Nanobody recognition of an integrase DNA-binding domain-containing protein

The starting design was a nanobody (VHH) modelled against an integrase DNA-binding domain-containing protein from Gammaproteobacteria, whose sequence here may represent a single domain.

Target: MVLSDLIIRQAKANGKTFHLPDCGGLGLVVSPVGGKSWHFRYYWLGKQKRLSLGRYPEIGLRKARALRDEARELLAKGINPCTVRKQKRQAERAGYSFKAVAARVY

Starting design: EVQLVESGGGLVQPGGSLTLSCAASGSNLRLYEMAWYRQAPGKKRELVAGINNDGNTYYMDSVKGRFTISRDNAKNSVYLQMNSLRAEDTAVYYCAAIDAANPFNLYWGQGTLVTVSS

Folding the sequences together gives this model.
Amino acid sequence: MVLSDLIIRQAKANGKTFHLPDCGGLGLVVSPVGGKSWHFRYYWLGKQKRLSLGRYPEIGLRKARALRDEARELLAKGINPCTVRKQKRQAERAGYSFKAVAARVY
Amino acid sequence: EVQLVESGGGLVQPGGSLTLSCAASGSNLRLYEMAWYRQAPGKKRELVAGINNDGNTYYMDSVKGRFTISRDNAKNSVYLQMNSLRAEDTAVYYCAAIDAANPFNLYWGQGTLVTVSS
């Protein structure tokens, strides 16, 4: 299934966590209380992994797909996307100091 | 790992009110969506109310207008105000914490019994 904004908006809480797939490993995870988050599923060293890409609606469908594509490019280069995301969160906690995280980890 | 302790259950007459409380320890509730579930004898556990880590709320249709969920992140607690109680609200009520980053991970309290009976 390929997601649309209508499908995303109409997804409702049903008391269980469930998954609405897009393509390329992207999906929308709907929490038991209706919270919506973007996840990218991939394999790393033979194990299935999941990377959270952010929450809907703060991250819309187009942005979620762009983040999925970015993570897929890292994976193609042999870089674990979860490692890069962790370093980005550290930079954000330090007040978005771009120079403090200038050492690239792509 | 977050641990949850419910309190406030008891026997109440139809039309009455109760406040359920859920105190969390071992983690900051800001990391979780919080929910109340209930399970009546012979029935499946069902979602009653939920509140995300931004404060947005969700309710089952049968409790809308009667129940109010709230959270107090400073006290690391969540509450369920139950008004206009009916016999069909009789159940064990469970507090649940839902990992906001991975909503497949849920953590449960022990439950607190609510009995609505004349």

All structures and outcomes below were predicted computationally, and none was tested by experiment. Residues are numbered sequentially along each chain, without an antibody numbering scheme.

The binder laid its CDR3 loop across the target's strands. Pro103 rested on target Val29 and Ser31, Phe104 lay against target Thr17, Val29 and Arg50, and the backbone of Ala101 hydrogen-bonded to target His39. Nearby, binder Glu33, Leu47 and Ile98 gathered around Val33 in a target loop. Each candidate was made from the best design so far, called the parent.

The first candidate carried N102D in CDR3, where Asn102 only grazed target His39 and Arg50. The mutation was predicted to be tolerated, without benefit, and was not kept. Aspartate touched the same residues just as lightly, which suggested that its charge was not placed to engage the arginine.

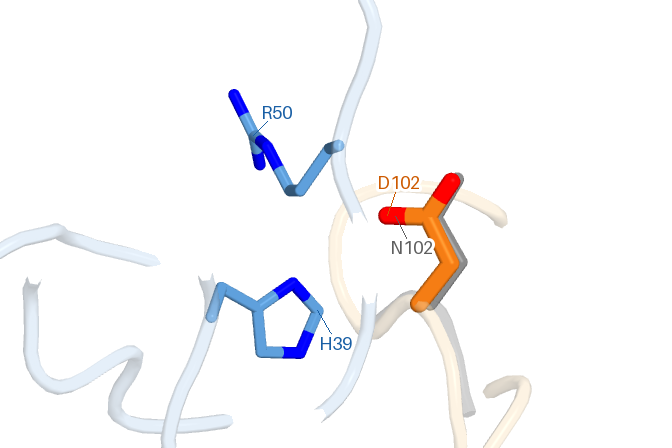
N102D beside target His39 and Arg50, with the old side chain in gray, the new one in orange and target residues in blue. Here and below, any dashes link polar atoms that lie close in one sampled model; only those that persist from model to model count as bonds in the text.

E33G/G50V/Y58L altered CDR1 and CDR2 together. Glu33 had hydrogen-bonded to target Ser31 and leaned on target Val33, which binder Gly50 and Tyr58 both brushed. A large predicted loss followed. The candidate could not be placed reliably on the target; removal of the hydrogen bond or crowding by the new valine might have contributed, but the effects could not be separated.

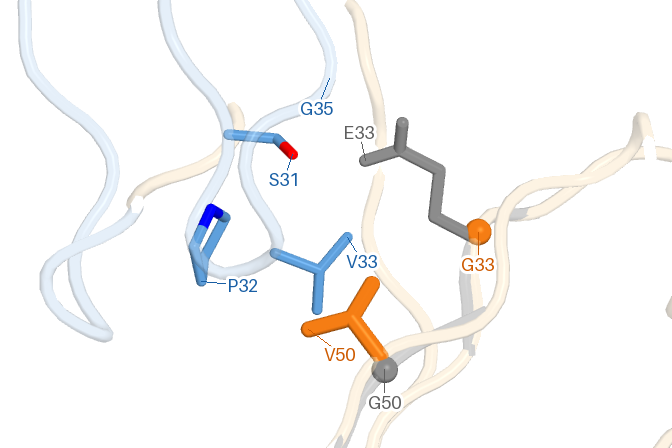
E33G and G50V laid onto the parent's pose, with target Ser31, Pro32, Val33 and Gly35.

E33L changed that glutamate alone, putting a hydrocarbon side chain in place of the partner of target Ser31. This was predicted to be damaging. The binder adopted a different pose, with Leu33 against target Ala76 and Phe98. Leucine cannot accept a side-chain hydrogen bond, so the original pose had probably lost a polar anchor.

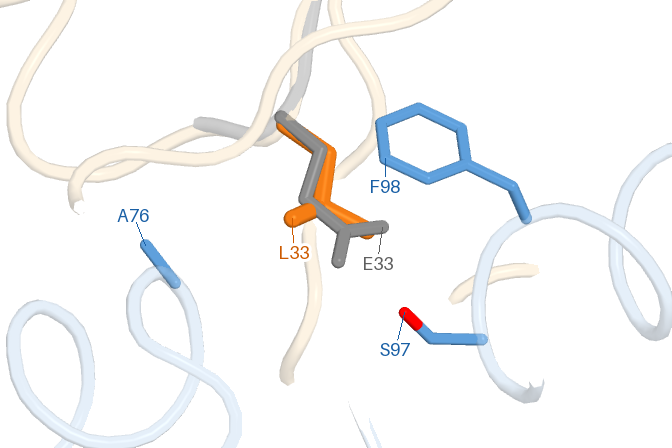
E33L with the parent laid onto the new pose, near target Ala76, Ser97 and Phe98.

In CDR2, D54E lengthened an aspartate that lay close to the like charge of target Glu58. The prediction was essentially unchanged, and the starting design remained the parent. Glu54 had no consistent target contact, so any repulsion it escaped was apparently minor.

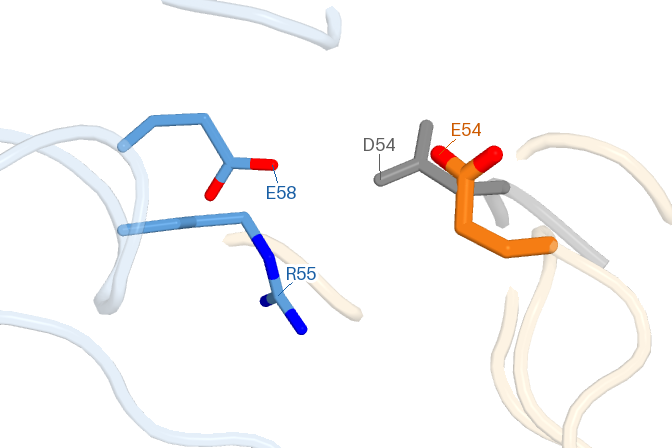
D54E with target Arg55 and Glu58.

N52I replaced another CDR2 residue, an asparagine with no lasting contact to the target. The result was a predicted gain, and this candidate became the parent. Ile52 settled against target Val33, while binder Asp54 no longer sat close to target Glu58. A branched, nonpolar side chain suits a valine neighbour, and better burial of that valine was a likely source of the gain.

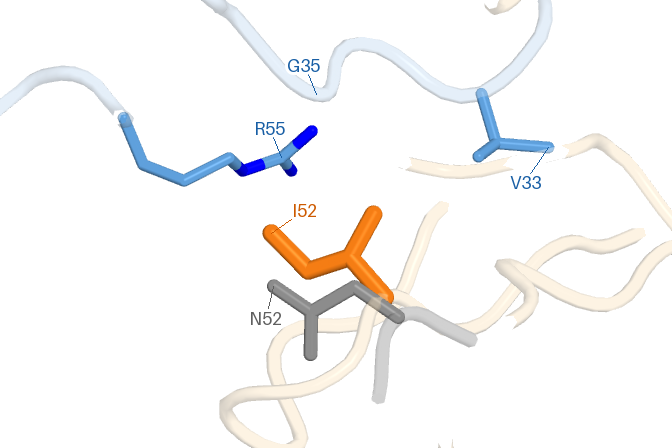
N52I with target Val33, Gly35 and Arg55.

Next came M34I/N102S/F104L. Met34 had lightly touched target Val33 and Asn102 target His39, whereas Phe104 lay against target Thr17, Val29 and Arg50. The combination gave a predicted loss. Ile34 and Ser102 remained marginal, but Leu104 kept only a glancing contact with Arg50. Lost packing at position 104 was the most plausible cause, though it was not isolated, and a new contact between binder Ala100 and target Arg55 did not compensate.

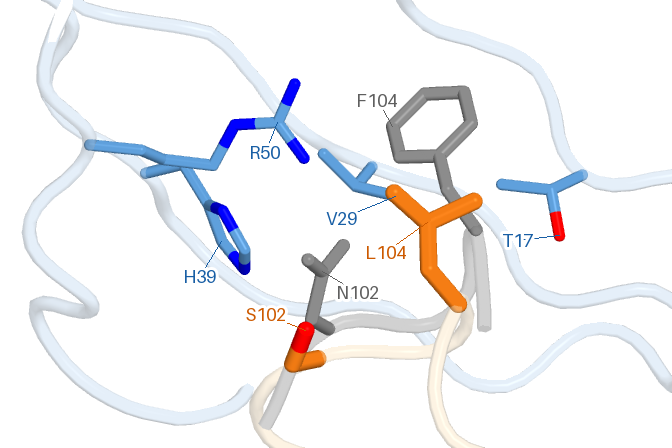
F104L and N102S with target Thr17, Val29, His39 and Arg50.

N102D was then made in the Ile52 parent, where Asn102 just reached target His39. It was predicted to be neutral and was not carried forward. This time Asp102 did form a salt bridge with target Arg50. An exposed ion pair may repay little more than the cost of displacing water from its charges, which could explain the lack of benefit.

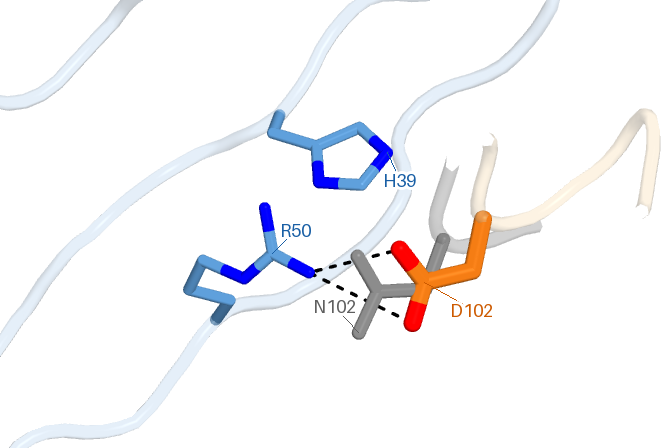
N102D with target His39 and Arg50.

E33N substituted a shorter, neutral amide for Glu33, which in this parent formed a salt bridge with target Arg55 besides its contacts with target Ser31 and Val33. The mutation was predicted to be severely damaging, and no dependable pose emerged. Since asparagine can still form hydrogen bonds, polarity alone seemed insufficient here.

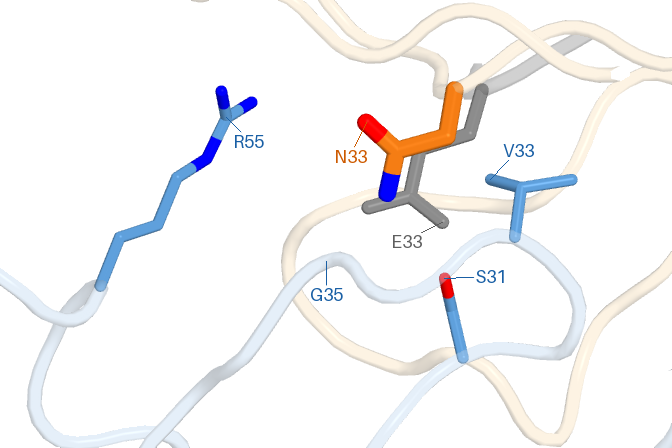
E33N with target Ser31, Val33, Gly35 and Arg55.

Y58R exchanged the CDR2 tyrosine, by now resting on target Ala13, for arginine. Neither gain nor loss was predicted, and the tyrosine stayed. Arg58 lay along target Val33 and Gly34 and hydrogen-bonded to the Val33 backbone, apparently trading one loop contact for others of similar worth.

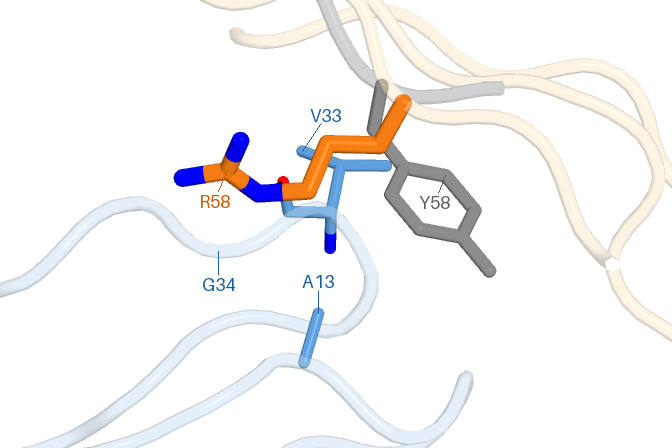
Y58R with target Ala13, Val33 and Gly34.

With E33S, a small hydroxyl side chain replaced the glutamate that engaged target Ser31, Val33 and Arg55. The predicted loss was large. The binder had no well-defined position, probably because serine offered neither the charge to pair with the arginine nor the reach to preserve the other contacts.

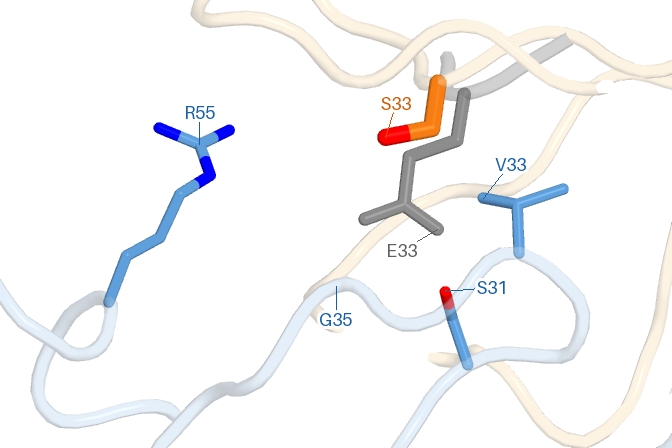
E33S with target Ser31, Val33, Gly35 and Arg55.

E33Q/G50R/A101N changed the same glutamate along with Gly50, at the edge of target Val33, and Ala101, whose backbone bonded to target His39. This candidate was also predicted to suffer a large loss, and its placement was uncertain. Glutamine preserves the shape of glutamate without its charge, so the result fitted a need for an acid at position 33. However, a bulky arginine at position 50 or the CDR3 mutation could also have been responsible.

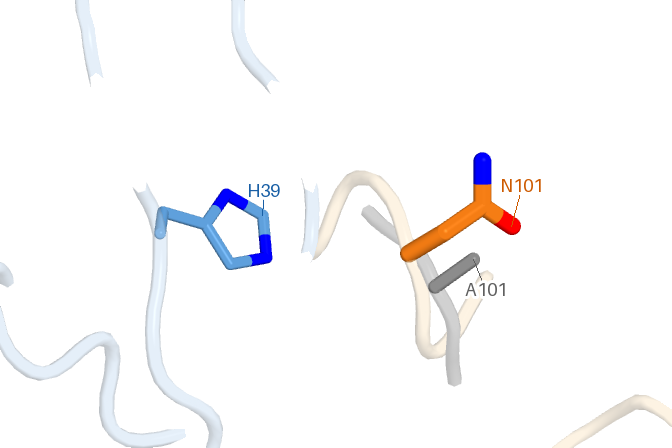
A101N laid onto the parent's pose, beside target His39.

A100G/A101G/L106I lay wholly within CDR3. Ala100 and Ala101 hydrogen-bonded through their backbones to target Arg55 and His39, respectively, and Leu106 skimmed target Thr17 and Pro32. The set was predicted to be tolerated but did not displace the parent. Both glycines kept those bonds, and Ile106 remained peripheral. The alanine methyl groups appeared to matter little where the main chain made the contact.

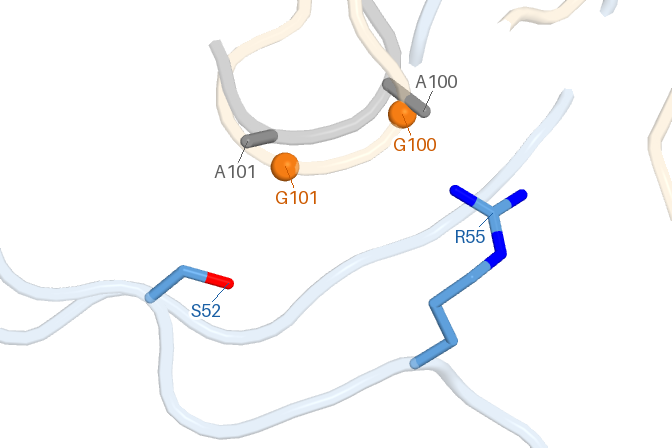
A101G and A100G with target Ser52 and Arg55.

N53D/N102D/F104P introduced two acids and a proline. Asn53 in CDR2 had no regular target partner, Asn102 scarcely met target His39, and Phe104 covered target Thr17, Val29 and Arg50. Together the mutations were predicted to be advantageous, and all three joined Ile52 in a new parent.

The pose shifted. Asp53 paired with target Arg55, and Pro104 sat on target Thr17, Val29 and Ser31. Asp102 nestled against target Val29, His39 and Arg50, forming salt bridges to target Arg41 and Arg50 and a backbone hydrogen bond to Arg50. The backbone of binder Ala100 switched from target Arg55 to His39, and that of binder Leu31 took up Arg55. Binder Leu47 replaced Ile98 against target Pro32, while binder Tyr37 lost its bond to target Gly15. Because N102D alone had twice been neutral, the gain seemed to require at least one of its companions. Perhaps the compact, rigid proline let the aspartate approach both arginines, but no candidate isolated that effect.

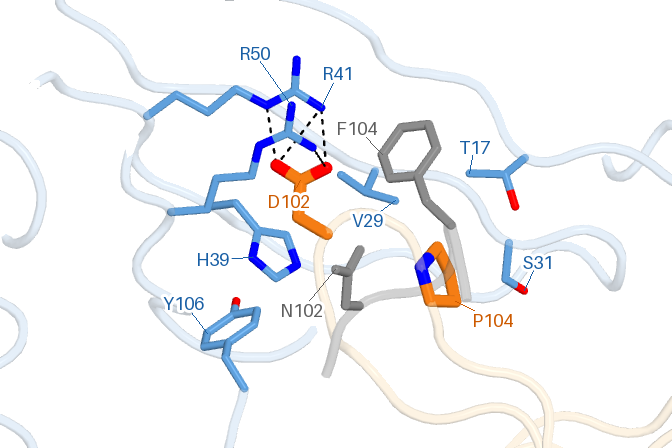
N102D and F104P with target Thr17, Val29, Ser31, His39, Arg41 and Arg50.

E33D shortened Glu33, which now touched target Gly35 as well as Ser31, Val33 and Arg55. It brought a predicted gain and was carried forward. Asp33 retained the Ser31 hydrogen bond, the Val33 packing and the Arg55 salt bridge, although the Gly35 contact disappeared and binder Asp53 lost its own bridge to Arg55. The contacts alone did not explain the gain; a shorter side chain may have given up less flexibility on binding. The contrast with the similarly sized asparagine, albeit in an earlier parent, pointed to charge as the key requirement.

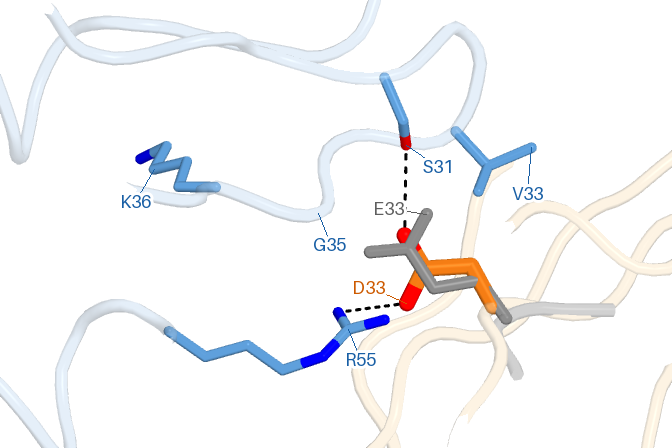
E33D with target Ser31, Val33, Gly35, Lys36 and Arg55.

A100L enlarged the alanine whose backbone bonded to target His39. The mutation was predicted to be damaging. Yet Leu100 preserved that bond and added packing against target Ser31, Gly35, Ser37 and Arg55, and binder Asp53 regained its salt bridge. These contacts gave no clear reason for the loss, though leucine may have crowded the polar site used by binder Asp33.

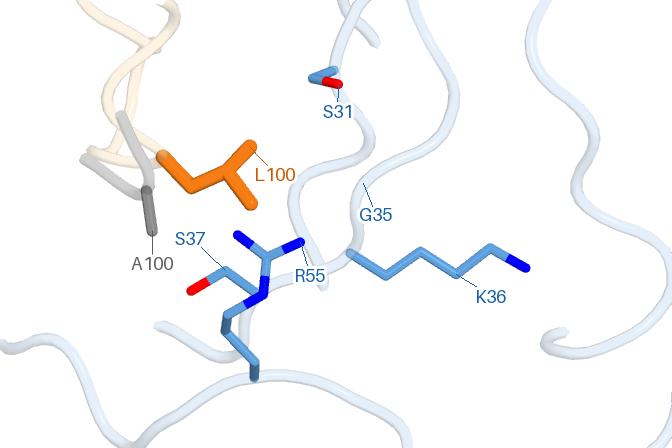
A100L with target Ser31, Gly35, Lys36, Ser37 and Arg55.

Y32D placed an acid in CDR1 where Tyr32 had made slight contact with target Arg55. A predicted loss resulted. Asp32 lay against the arginine without forming a salt bridge. Possibly the tyrosine had supported the loop's shape, or another negative charge was unwelcome directly beside binder Asp33.

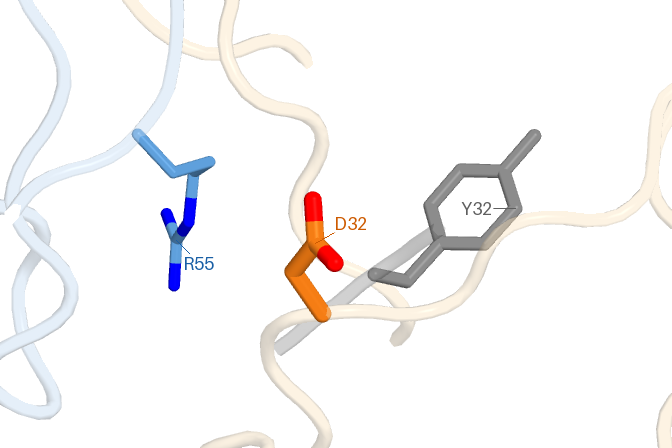
Y32D with target Arg55.

In G50L/I52Y/A101S, the mutated residues were Gly50, which bordered target Val33, Ile52, which pressed against target Val33 and Gly34, and Ala101, now only grazing target Val29 and His39. The combination was predicted to be highly damaging. No reliable pose was found. Two larger side chains facing one small target loop could have obstructed it, although the blame could not be assigned to any one mutation.

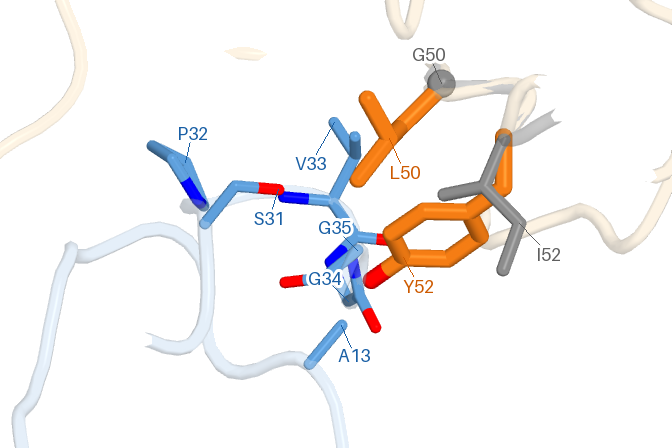
I52Y and G50L laid onto the parent's pose, with target Ala13 and Ser31 through Gly35.

D102Y put an aromatic ring in place of the aspartate that bridged target Arg41 and Arg50. This produced a large predicted loss. Tyr102 still lay against target Val29, His39 and Arg50 and also reached target His19, but the salt bridges and the backbone hydrogen bond were gone. In this pose, extra packing seemed unable to replace charge pairing.

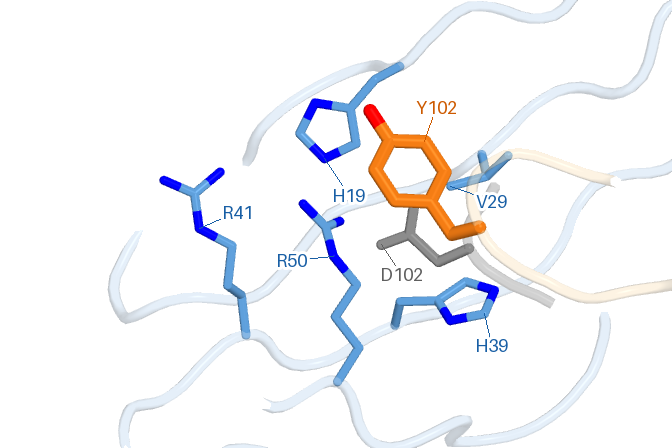
D102Y with target His19, Val29, His39, Arg41 and Arg50.

The best design overall was therefore E33D/N52I/N53D/N102D/F104P, which showed a large predicted gain over the start and a confidently modelled interface.

Final design: EVQLVESGGGLVQPGGSLTLSCAASGSNLRLYDMAWYRQAPGKKRELVAGIIDDGNTYYMDSVKGRFTISRDNAKNSVYLQMNSLRAEDTAVYYCAAIDAADPPNLYWGQGTLVTVSS

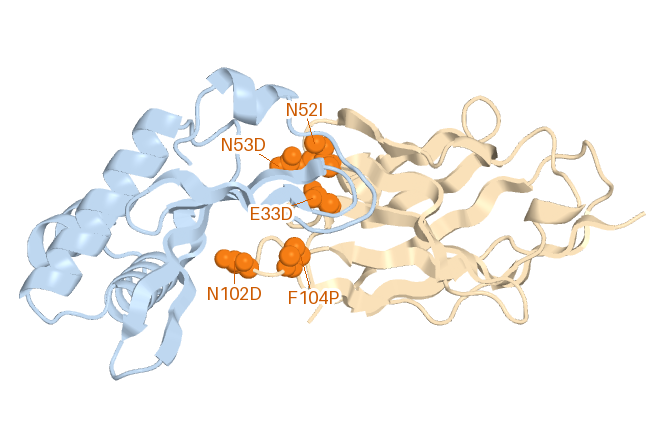
The final complex, with the target in pale blue, the binder in pale orange and side chains that differ from the start as orange spheres.

The predictions favored a binder with two well-placed acids. At position 33, a carboxylate engaged target Ser31 and Arg55, with aspartate preferred to glutamate. At position 102, aspartate paired with target Arg41 and Arg50, but its value emerged only in the shifted pose that came with Asp53 and Pro104. Nonpolar contacts completed the site: binder Ile52, Leu47 and Ile98 surrounded target Val33, and Pro104 rested on target Thr17 and Val29. The backbones of binder Leu31 and Ala100 supplied hydrogen bonds to target Arg55 and His39.

The predictions disfavored uncharged residues at binder position 33, tyrosine at 102, leucine at 100 and an additional aspartate at 32. Every candidate that enlarged Gly50 fared badly, and the one with leucine at 104 also lost ground, although these mutations always came with others. On this target, precisely placed negative charge and compact packing were predicted to serve better than simply adding contacts.